The target is a putative restriction endonuclease domain-containing protein from Planctomycetaceae, and the sequence used may be only one domain of it. The binder is a nanobody (VHH), numbered sequentially along its chain rather than by an antibody scheme.

Target sequence: MSIAELPLSPVTRRMTAAEFLALPDEQPCELVKGVIVEMNPPSPRHAIVISNLNYLLTTWARTHNSGLAGGHETALQTKSEPDTVRGVDGFYISFARLKGNVLPEGPLLPAPELCIEVRSPSNRWTDLLEKAVEYLKIGVEEVWLVEPTLAPADRFIESHRLDRDPIRFRMGETLTSPSLQEFQMEVGQAFSGI

Starting nanobody: QVKLQQSGGGLVQPGGSLRLSCAASESISNILAMGWYRQAPGNQRELVATIFDDGSTIYADSVKGRFTISRDNAKNTVYLQMNNLEPGDTAVYYCNLLLTRGSFTLIEYWGQGTQVTVSS

A model of the two together, with the target as the first chain:
């Protein structure tokens, strides 16, 4: 069969979330509107920011026995037909949302109260904003967009919630969250060591 | 100030179809998403379907394959085609509009709601 005999456009077949999640682990990737998007491995700075935030959240969650925090590219399906599956950098899910259930073996369900996205140099801020919209539409209450790539004094965390202005927490300020009762973090703690 | 006007809905037998529509009162250039939620008595409002400005969608698992969301950007109108309706689909259906305001404040607007009843 020659190349001229191939179908002109088989592009209408999009990969499902189930097909995507069944793929072998080879590289970091997301599924975006049915198409695999390969991601660069995280930089050491990106990884440290995620680790700082996860440490603070896990410590708070265990102290208050309120829920679970995690991250490390946790799968979260945000769209269907065609499917989109994101790898979130961090999350917090309350025991109330889990309703006494065990965490699933597959993608995170139900949607957590909090999702965290840490900007890498290859991301535009608008790319992160699109993810925040996706998360909020599926029932996430709050999204932290974390900007570590600027000069140290200019780094910030921006909290996004529906029907509220975003709140930007700058270096030297204390971050609080209406979704995380009694949680407090000096913004500089997120960026410690970078 | 955006107002959403819903139409459609009503009583239908199991296996039947309905089409809901929802029109915004004025032209809006910064719509991020339009969609439908539903609320049955005694339950919380739940997402049914969302369509984003790039045409991508979300469907609740319970309606996937039976419901289709679409939009007409020229008319600022979103539609929900509901096929193979089941008694569990009985609820008040609310249309929803998400847009940005200011530097990136995400604001929702809600329609008045319309009853859908699937008789046993």
């Amino acid at each position: 069969m020659s190349i001229a005999e191939l179908p002109l456009s088989p592009v209408t077949r999009r990969m499902t979330a189930a097909e995507f999640l069944a793929l072998p682990d080879e590289q970091p990737c997301e599924l975006v509107k049915g198409v695999i998007v390969e991601m660069n491995p995280p930089s050491p700075r990106h990884a440290i920011v995620i680790s700082n935030l996860n440490y603070l959240l896990t410590t708070w969650a265990r102290t208050h026995n309120s829920g679970l925090a995690g991250g490390h590219e946790t799968a979260l399906q945000t769209k269907s037909e065609p499917d989109t599956v994101r790898g979130v950098d961090g999350f917090y899910i309350s025991f109330a949302r889990l309703k006494g259930n065990v965490l699933p073996e597959g993608p995170l369900l139900p949607a957590p109260e909090l999702c965290i996205e840490v900007r890498s140099p290859s991301n535009r801020w608008t790319d992160l904003l699109e993810k925040a919209v996706e998360y909020l539409k599926i029932g996430v209450e709050e999204v932290w967009l974390v900007e570590p790539t600027l000069a140290p004094a200019d780094r910030f965390i921006e909290s996004h919630r529906l029907d509220r202005d975003p709140i930007r927490f700058r270096m030297g300020e204390t971050l609080t969250s209406p979704s995380l009762q009694e949680f407090q973090m000096e913004v500089g703690q997120a960026f410690s060591g970078i | 100030q955006v107002k959403l006007q819903q139409s459609g809905g009503g009583l239908v037998q199991p296996g039947g179809s309905l089409r809901l529509s929802c029109a915004a009162s004025e032209s809006i250039s910064n719509i991020l998403a339009m969609g439908w939620y539903r609320q049955a008595p005694g339950n919380q409002r739940e997402l049914v379907a969302t369509i984003f400005d790039d045409g991508s969608t979300i469907y609740a698992d319970s309606v996937k394959g039976r419901f289709t969301i679409s939009r007409d950007n020229a008319k600022n109108t979103v539609y929900l085609q509901m096929n193979n309706l089941e008694p569990g689909d009985t609820a008040v259906y609310y249309c929803n509009l998400l847009l940005t305001r200011g530097s990136f404040t995400l604001i929702e607007y809600w329609g008045q709601g319309t009853q859908v009843t699937v008789s046993s």

The site on the target combines a helical face (V133, E134, K137, I138), a strand leading into a loop (Q77 to P82), the loop residue K33 and another loop (R161 to P166). All structures and binding outcomes here are computational estimates, and none has been measured.

Swaps always refer to the nanobody. Each trial modifies the running best, initially the starting design, and is compared with it.

## Trial 1

D54K, F104V and L106I are made together. In CDR2, D54 forms salt bridges with target K33 and K79. In CDR3, F104 rests on target L129, while L106 packs against V133 and L162 and shares a backbone hydrogen bond with D163.

What these swaps produce is much weaker predicted binding, with no reliable placement on the target. A lysine facing other lysines plausibly turns attraction into repulsion, though its effect is not isolated.

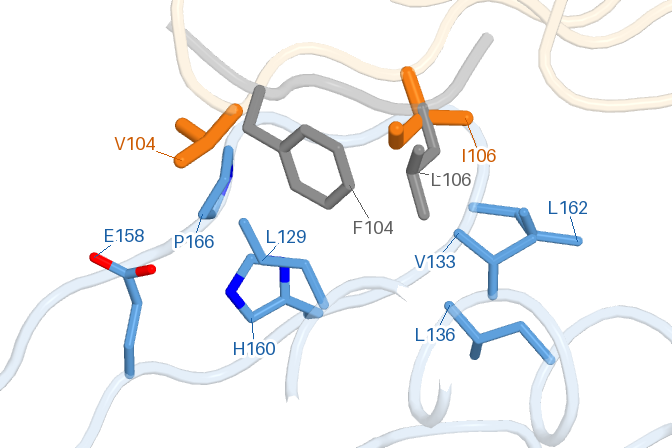
L106I and F104V overlaid on the earlier pose near target L129, V133 and L162, with old side chains gray, new ones orange and target residues blue. In every panel, a dashed line is a polar contact in that particular model; a bond that most other predictions lack is treated as absent in the text.

## Trial 2

L98V and F104G shorten CDR3 side chains that lie against target K137 and L129, respectively.

The pair is predicted to fall far below the running best, and its docking is uncertain. Valine may not reach the hydrocarbon stem of K137, but this trial cannot apportion the loss.

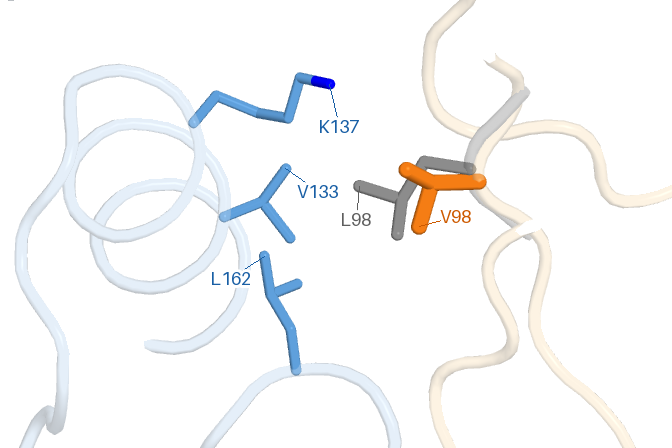
L98V overlaid on the earlier pose, with target V133, K137 and L162.

## Trial 3

I58N and Y59V alter CDR2. I58 packs against target T78, K79 and I138, whereas Y59 only grazes S80 and E81.

The computation indicates that these swaps favor complex formation, and both enter the running best. N58 keeps T78 and K79 but leaves I138, and V59 makes a backbone hydrogen bond to S80. Nanobody T50 also loses contact with target K137. A closer fit along the S80 loop may outweigh the lost packing, although neither swap can be credited alone.

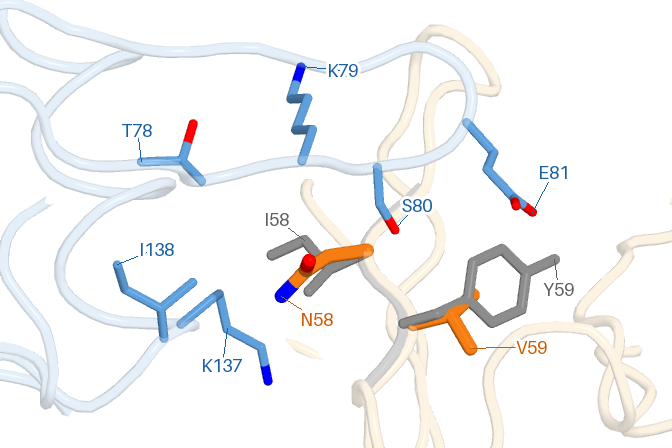
I58N and Y59V beside target T78, K79, S80, E81 and I138.

## Trial 4

F52L replaces a CDR2 ring that lies against target K79, E134 and K137.

The result is far weaker modelled binding, without a dependable pose. Leucine is also hydrophobic, so the site probably needs the ring's size and flat face to cover the lysine stems.

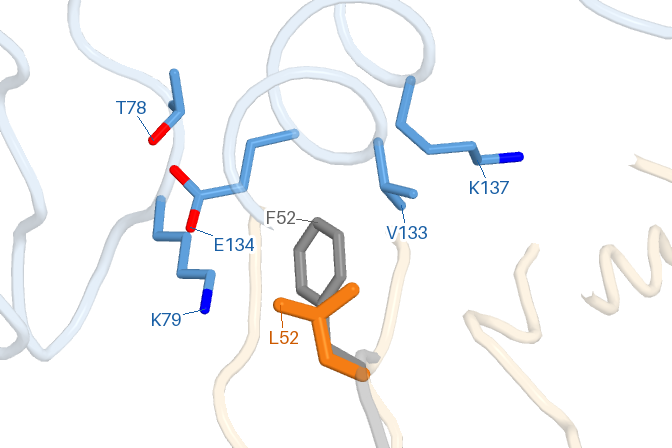
F52L overlaid on the earlier pose, among target K79, E134 and K137.

## Trial 5

F52D puts a carboxylate where the ring meets target K79, E134 and K137. F104L accompanies it, changing the side chain on target L129.

Against the running best, this is a large predicted regression, and no convincing complex emerges. Aspartate might suit the lysines in charge, but it gives up the ring's surface and approaches E134. The share due to F104L is unknown.

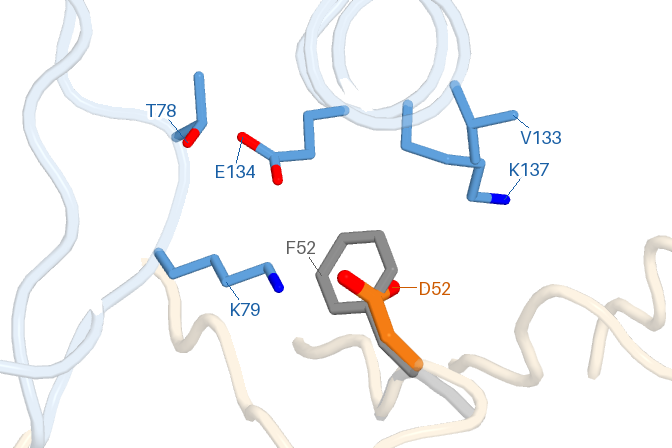
F52D overlaid on the earlier pose, with target K79, V133, E134 and K137.

## Trial 6

L99V trims a CDR3 residue that has no persistent contact with the target.

The swap is predicted to favor complex formation and is carried forward. V99 makes no lasting contact either, so the interface does not explain the gain. A β-branched residue might steady CDR3, but that is conjecture.

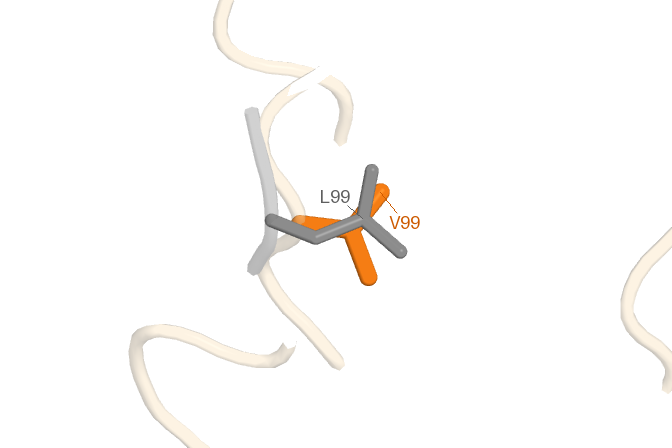
L99V, with no target residue near enough to be drawn.

## Trial 7

L106F and E108A alter CDR3. L106 sits on target V133 and L162 and pairs with the D163 backbone. E108 forms a salt bridge with target K137, touches L162 and hydrogen-bonds through its backbone to D163, whose like charge is close by.

Together they yield much weaker predicted binding, in a different pose. F106 now meets L129, V133, H160 and P166, while A108 touches R164 and makes a backbone hydrogen bond to D165. The larger ring, the lost glutamate or both may pull CDR3 out of register with D163.

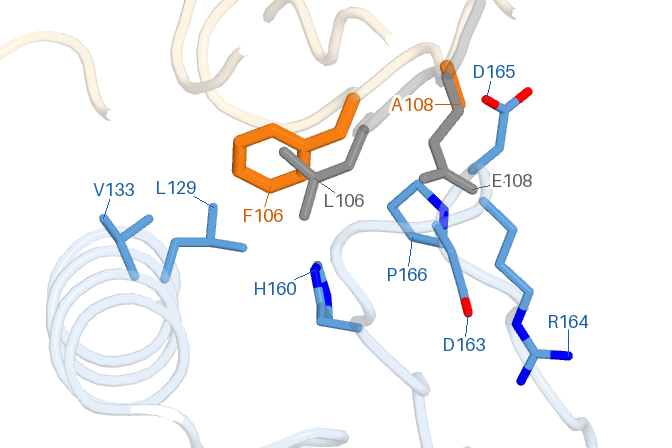
L106F and E108A near target V133, H160 and D163 to P166, with the old binder overlaid on the new pose.

## Trial 8

F52R substitutes arginine for the ring that packs against target K79 and K137.

The prediction is a steep decline from the running best, with no trustworthy pose. Positive charge between lysines is probably unfavorable, and the loss of the ring is common to every variant tried here.

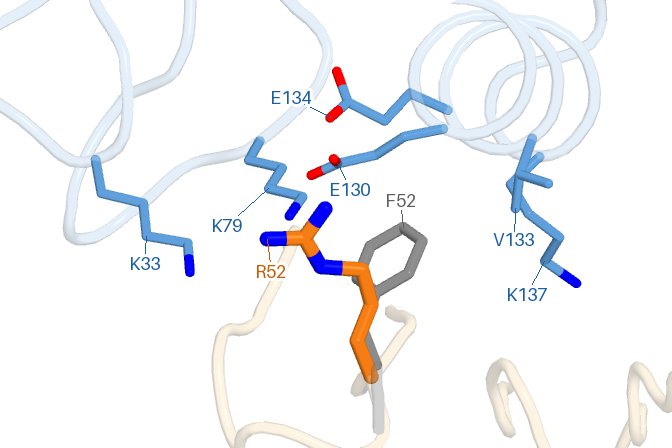
F52R overlaid on the earlier pose, near target K33, K79, E134 and K137.

## Trial 9

A33Q and T57Q each introduce glutamine. In CDR1, A33 lightly brushes target K137. In CDR2, T57 hydrogen-bonds to the target S80 backbone, partly through its own main chain.

These swaps are expected to disfavor complex formation strongly, and the binder's position is unresolved. Glutamine may crowd K137 at the first site or lack threonine's short hydrogen-bonding reach at the second.

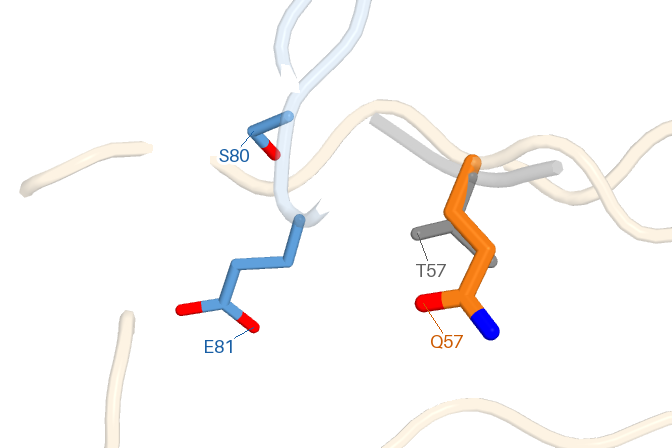
T57Q overlaid on the earlier pose, beside target S80 and E81.

## Trial 10

D54Y replaces the aspartate paired with target K33, and F104L changes the residue resting on target L129.

What follows is far weaker computed binding, with no well-defined pose. Losing the negative charge is a plausible cause, consistent with trial 1, but both trials also change position 104.

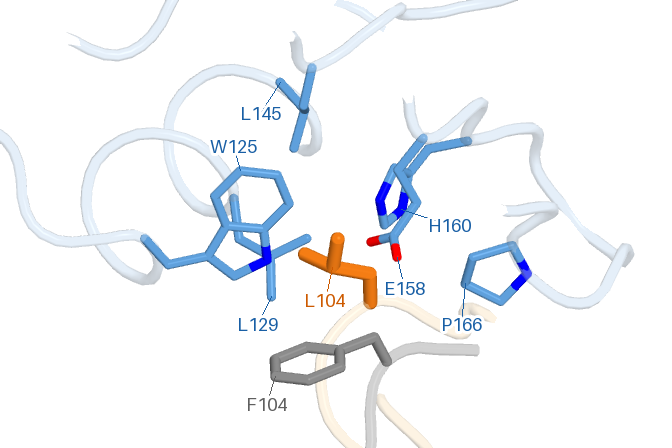
F104L overlaid on the earlier pose, with target W125, L129, H160 and P166.

## Trial 11

L98V is now made alone, shortening the side chain that lies against target K137.

The model places it far below the running best and finds no secure pose. This swap could therefore account for trial 2 by itself. Leucine's extra reach appears necessary for packing against K137.

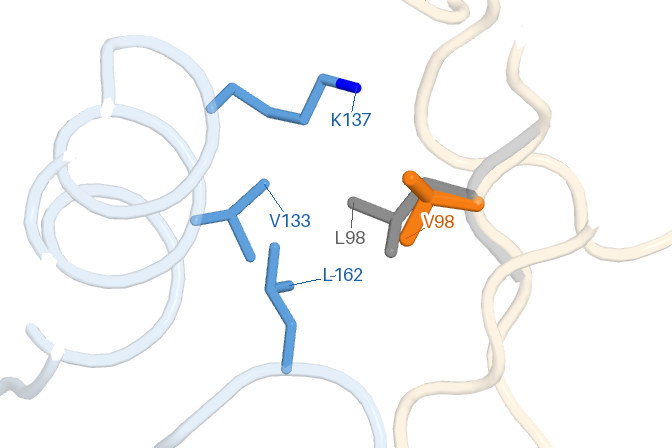
L98V overlaid on the earlier pose, facing target V133, K137 and L162.

## Trial 12

F104Y adds a hydroxyl to the ring on target L129.

The swap is predicted to disfavor complex formation. Y104 keeps L129 and reaches W125, and nanobody N58 gains a hydrogen bond to the target T78 backbone. These added contacts do not explain the decline, though the hydroxyl may be costly to bury.

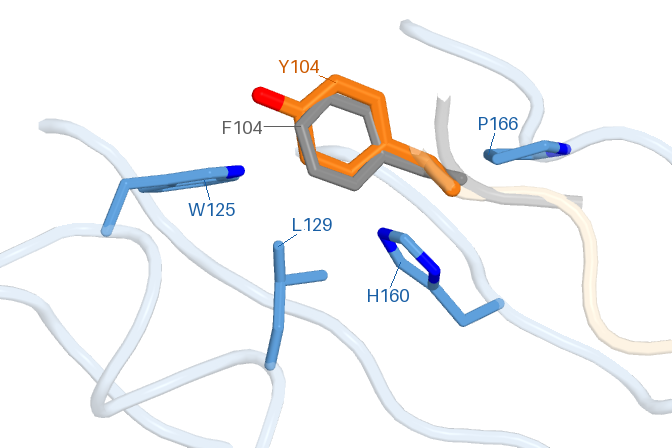
F104Y near target W125, L129, H160 and P166.

## Trial 13

T105R and L106R place adjacent arginines in CDR3. T105 packs against and hydrogen-bonds to target D165, and L106 covers V133 and L162 while pairing with the D163 backbone.

The outcome is much weaker predicted binding, and the complex cannot be modelled reliably. Despite the nearby aspartates, this patch seems to prefer a compact polar residue beside a hydrophobic one. Either arginine could be responsible.

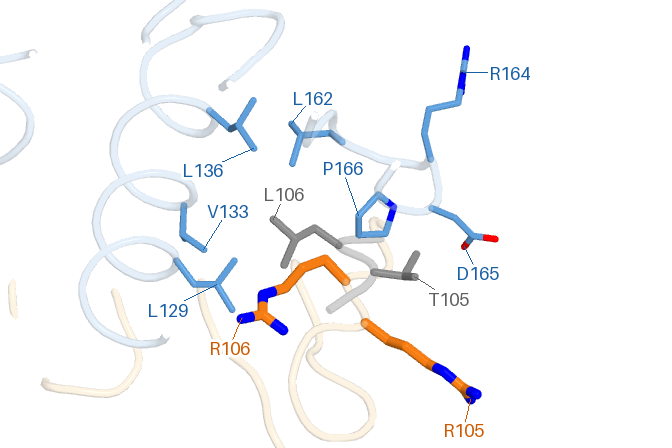
T105R and L106R overlaid on the earlier pose, with target V133, L162, R164 and D165.

## Trial 14

V59Y, L98V and F104R are combined. V59 makes a backbone hydrogen bond to target S80, L98 lies against K137, and F104 rests on L129.

This set is a large computed step back from the running best, and the pose shifts. Y59 has no stable contact, V98 only skims V133 and K137, and R104 packs and makes a backbone hydrogen bond at W125. Nanobody L47 and T50 move onto K137 and F52 onto E134, but S56 loses its packing on K79 and T57 its bonds to S80. Given trial 11, L98V is the leading suspect.

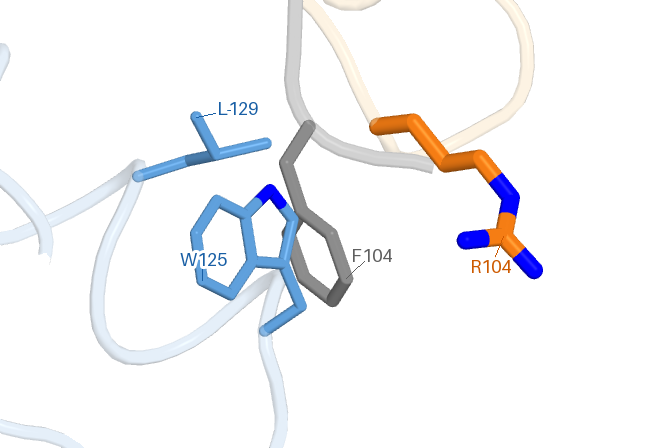
F104R near target W125 and L129, with the old binder overlaid on the new pose.

## Trial 15

D53G, V59Y and F104G are made together. D53 in CDR2 has no persistent target contact, V59 bonds through its backbone to target S80, and F104 rests on L129.

The combination is predicted to favor complex formation and becomes the running best. G53 stays out of contact, Y59 keeps the S80 bond and packs against E81, and G104 just grazes P166. Elsewhere, nanobody F52 gains target E134, T57 bonds to the E81 backbone and L98 reaches L162, while E108 loses its salt bridge to K137. The glycines may let both loops settle more closely, but no swap is isolated.

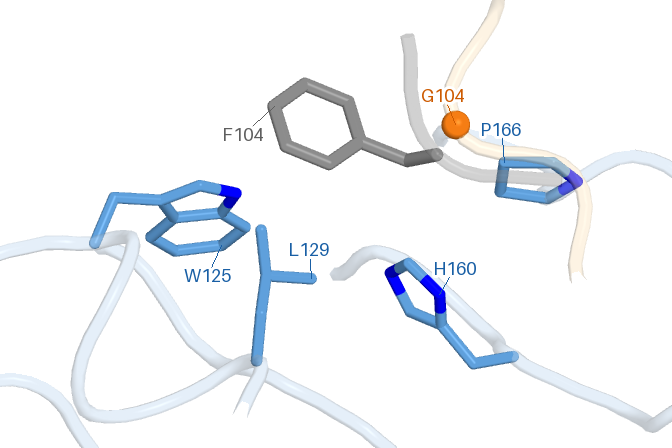
F104G with target W125, L129, H160 and P166.

## The best design and what the predictions favor

The best design comes from trial 15 and carries D53G, I58N, L99V and F104G, with Y59 restored. Its modelled interface is confident, and its predicted binding is far better than the start's.

Final nanobody: QVKLQQSGGGLVQPGGSLRLSCAASESISNILAMGWYRQAPGNQRELVATIFGDGSTNYADSVKGRFTISRDNAKNTVYLQMNNLEPGDTAVYYCNLLVTRGSGTLIEYWGQGTQVTVSS

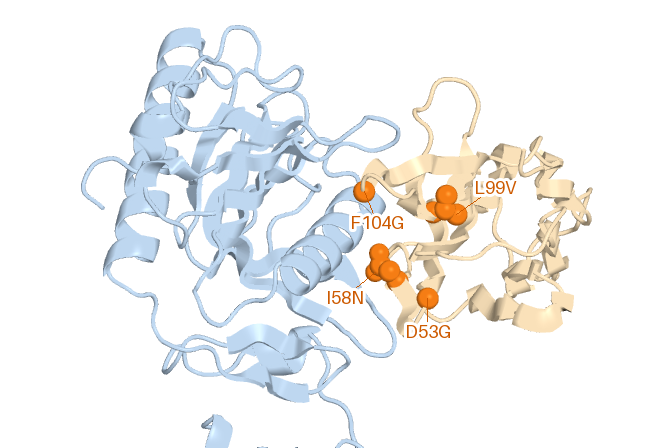
The final complex, with the target pale blue, the binder pale orange and side chains that differ from the start as orange spheres.

The predictions favor a binder that surrounds target K137, with an aromatic ring at 52, leucine at 98, a small residue at 33 and hydrogen bonds from Y37 and N96. Single swaps support F52 and L98 most directly.

Evidence for the flanks comes from contacts and combined swaps. CDR2 appears to need an acidic residue at 54 for target K33 and K79, with S56, T57, N58 and Y59 following the T78 to E81 segment. CDR3 appears to need threonine at 105 for target D165, leucine at 106 for V133 and L162, and backbone bonds from 106 and 108 to D163. Valine is preferred to leucine at 99, whereas the ring at 104 and the E108 salt bridge are dispensable in the final context.

The changes to avoid are replacing the ring at 52, shortening L98, putting tyrosine at 104 and, less certainly, adding positive charge near the target's lysines or bulk at 33, 57, 105 and 106.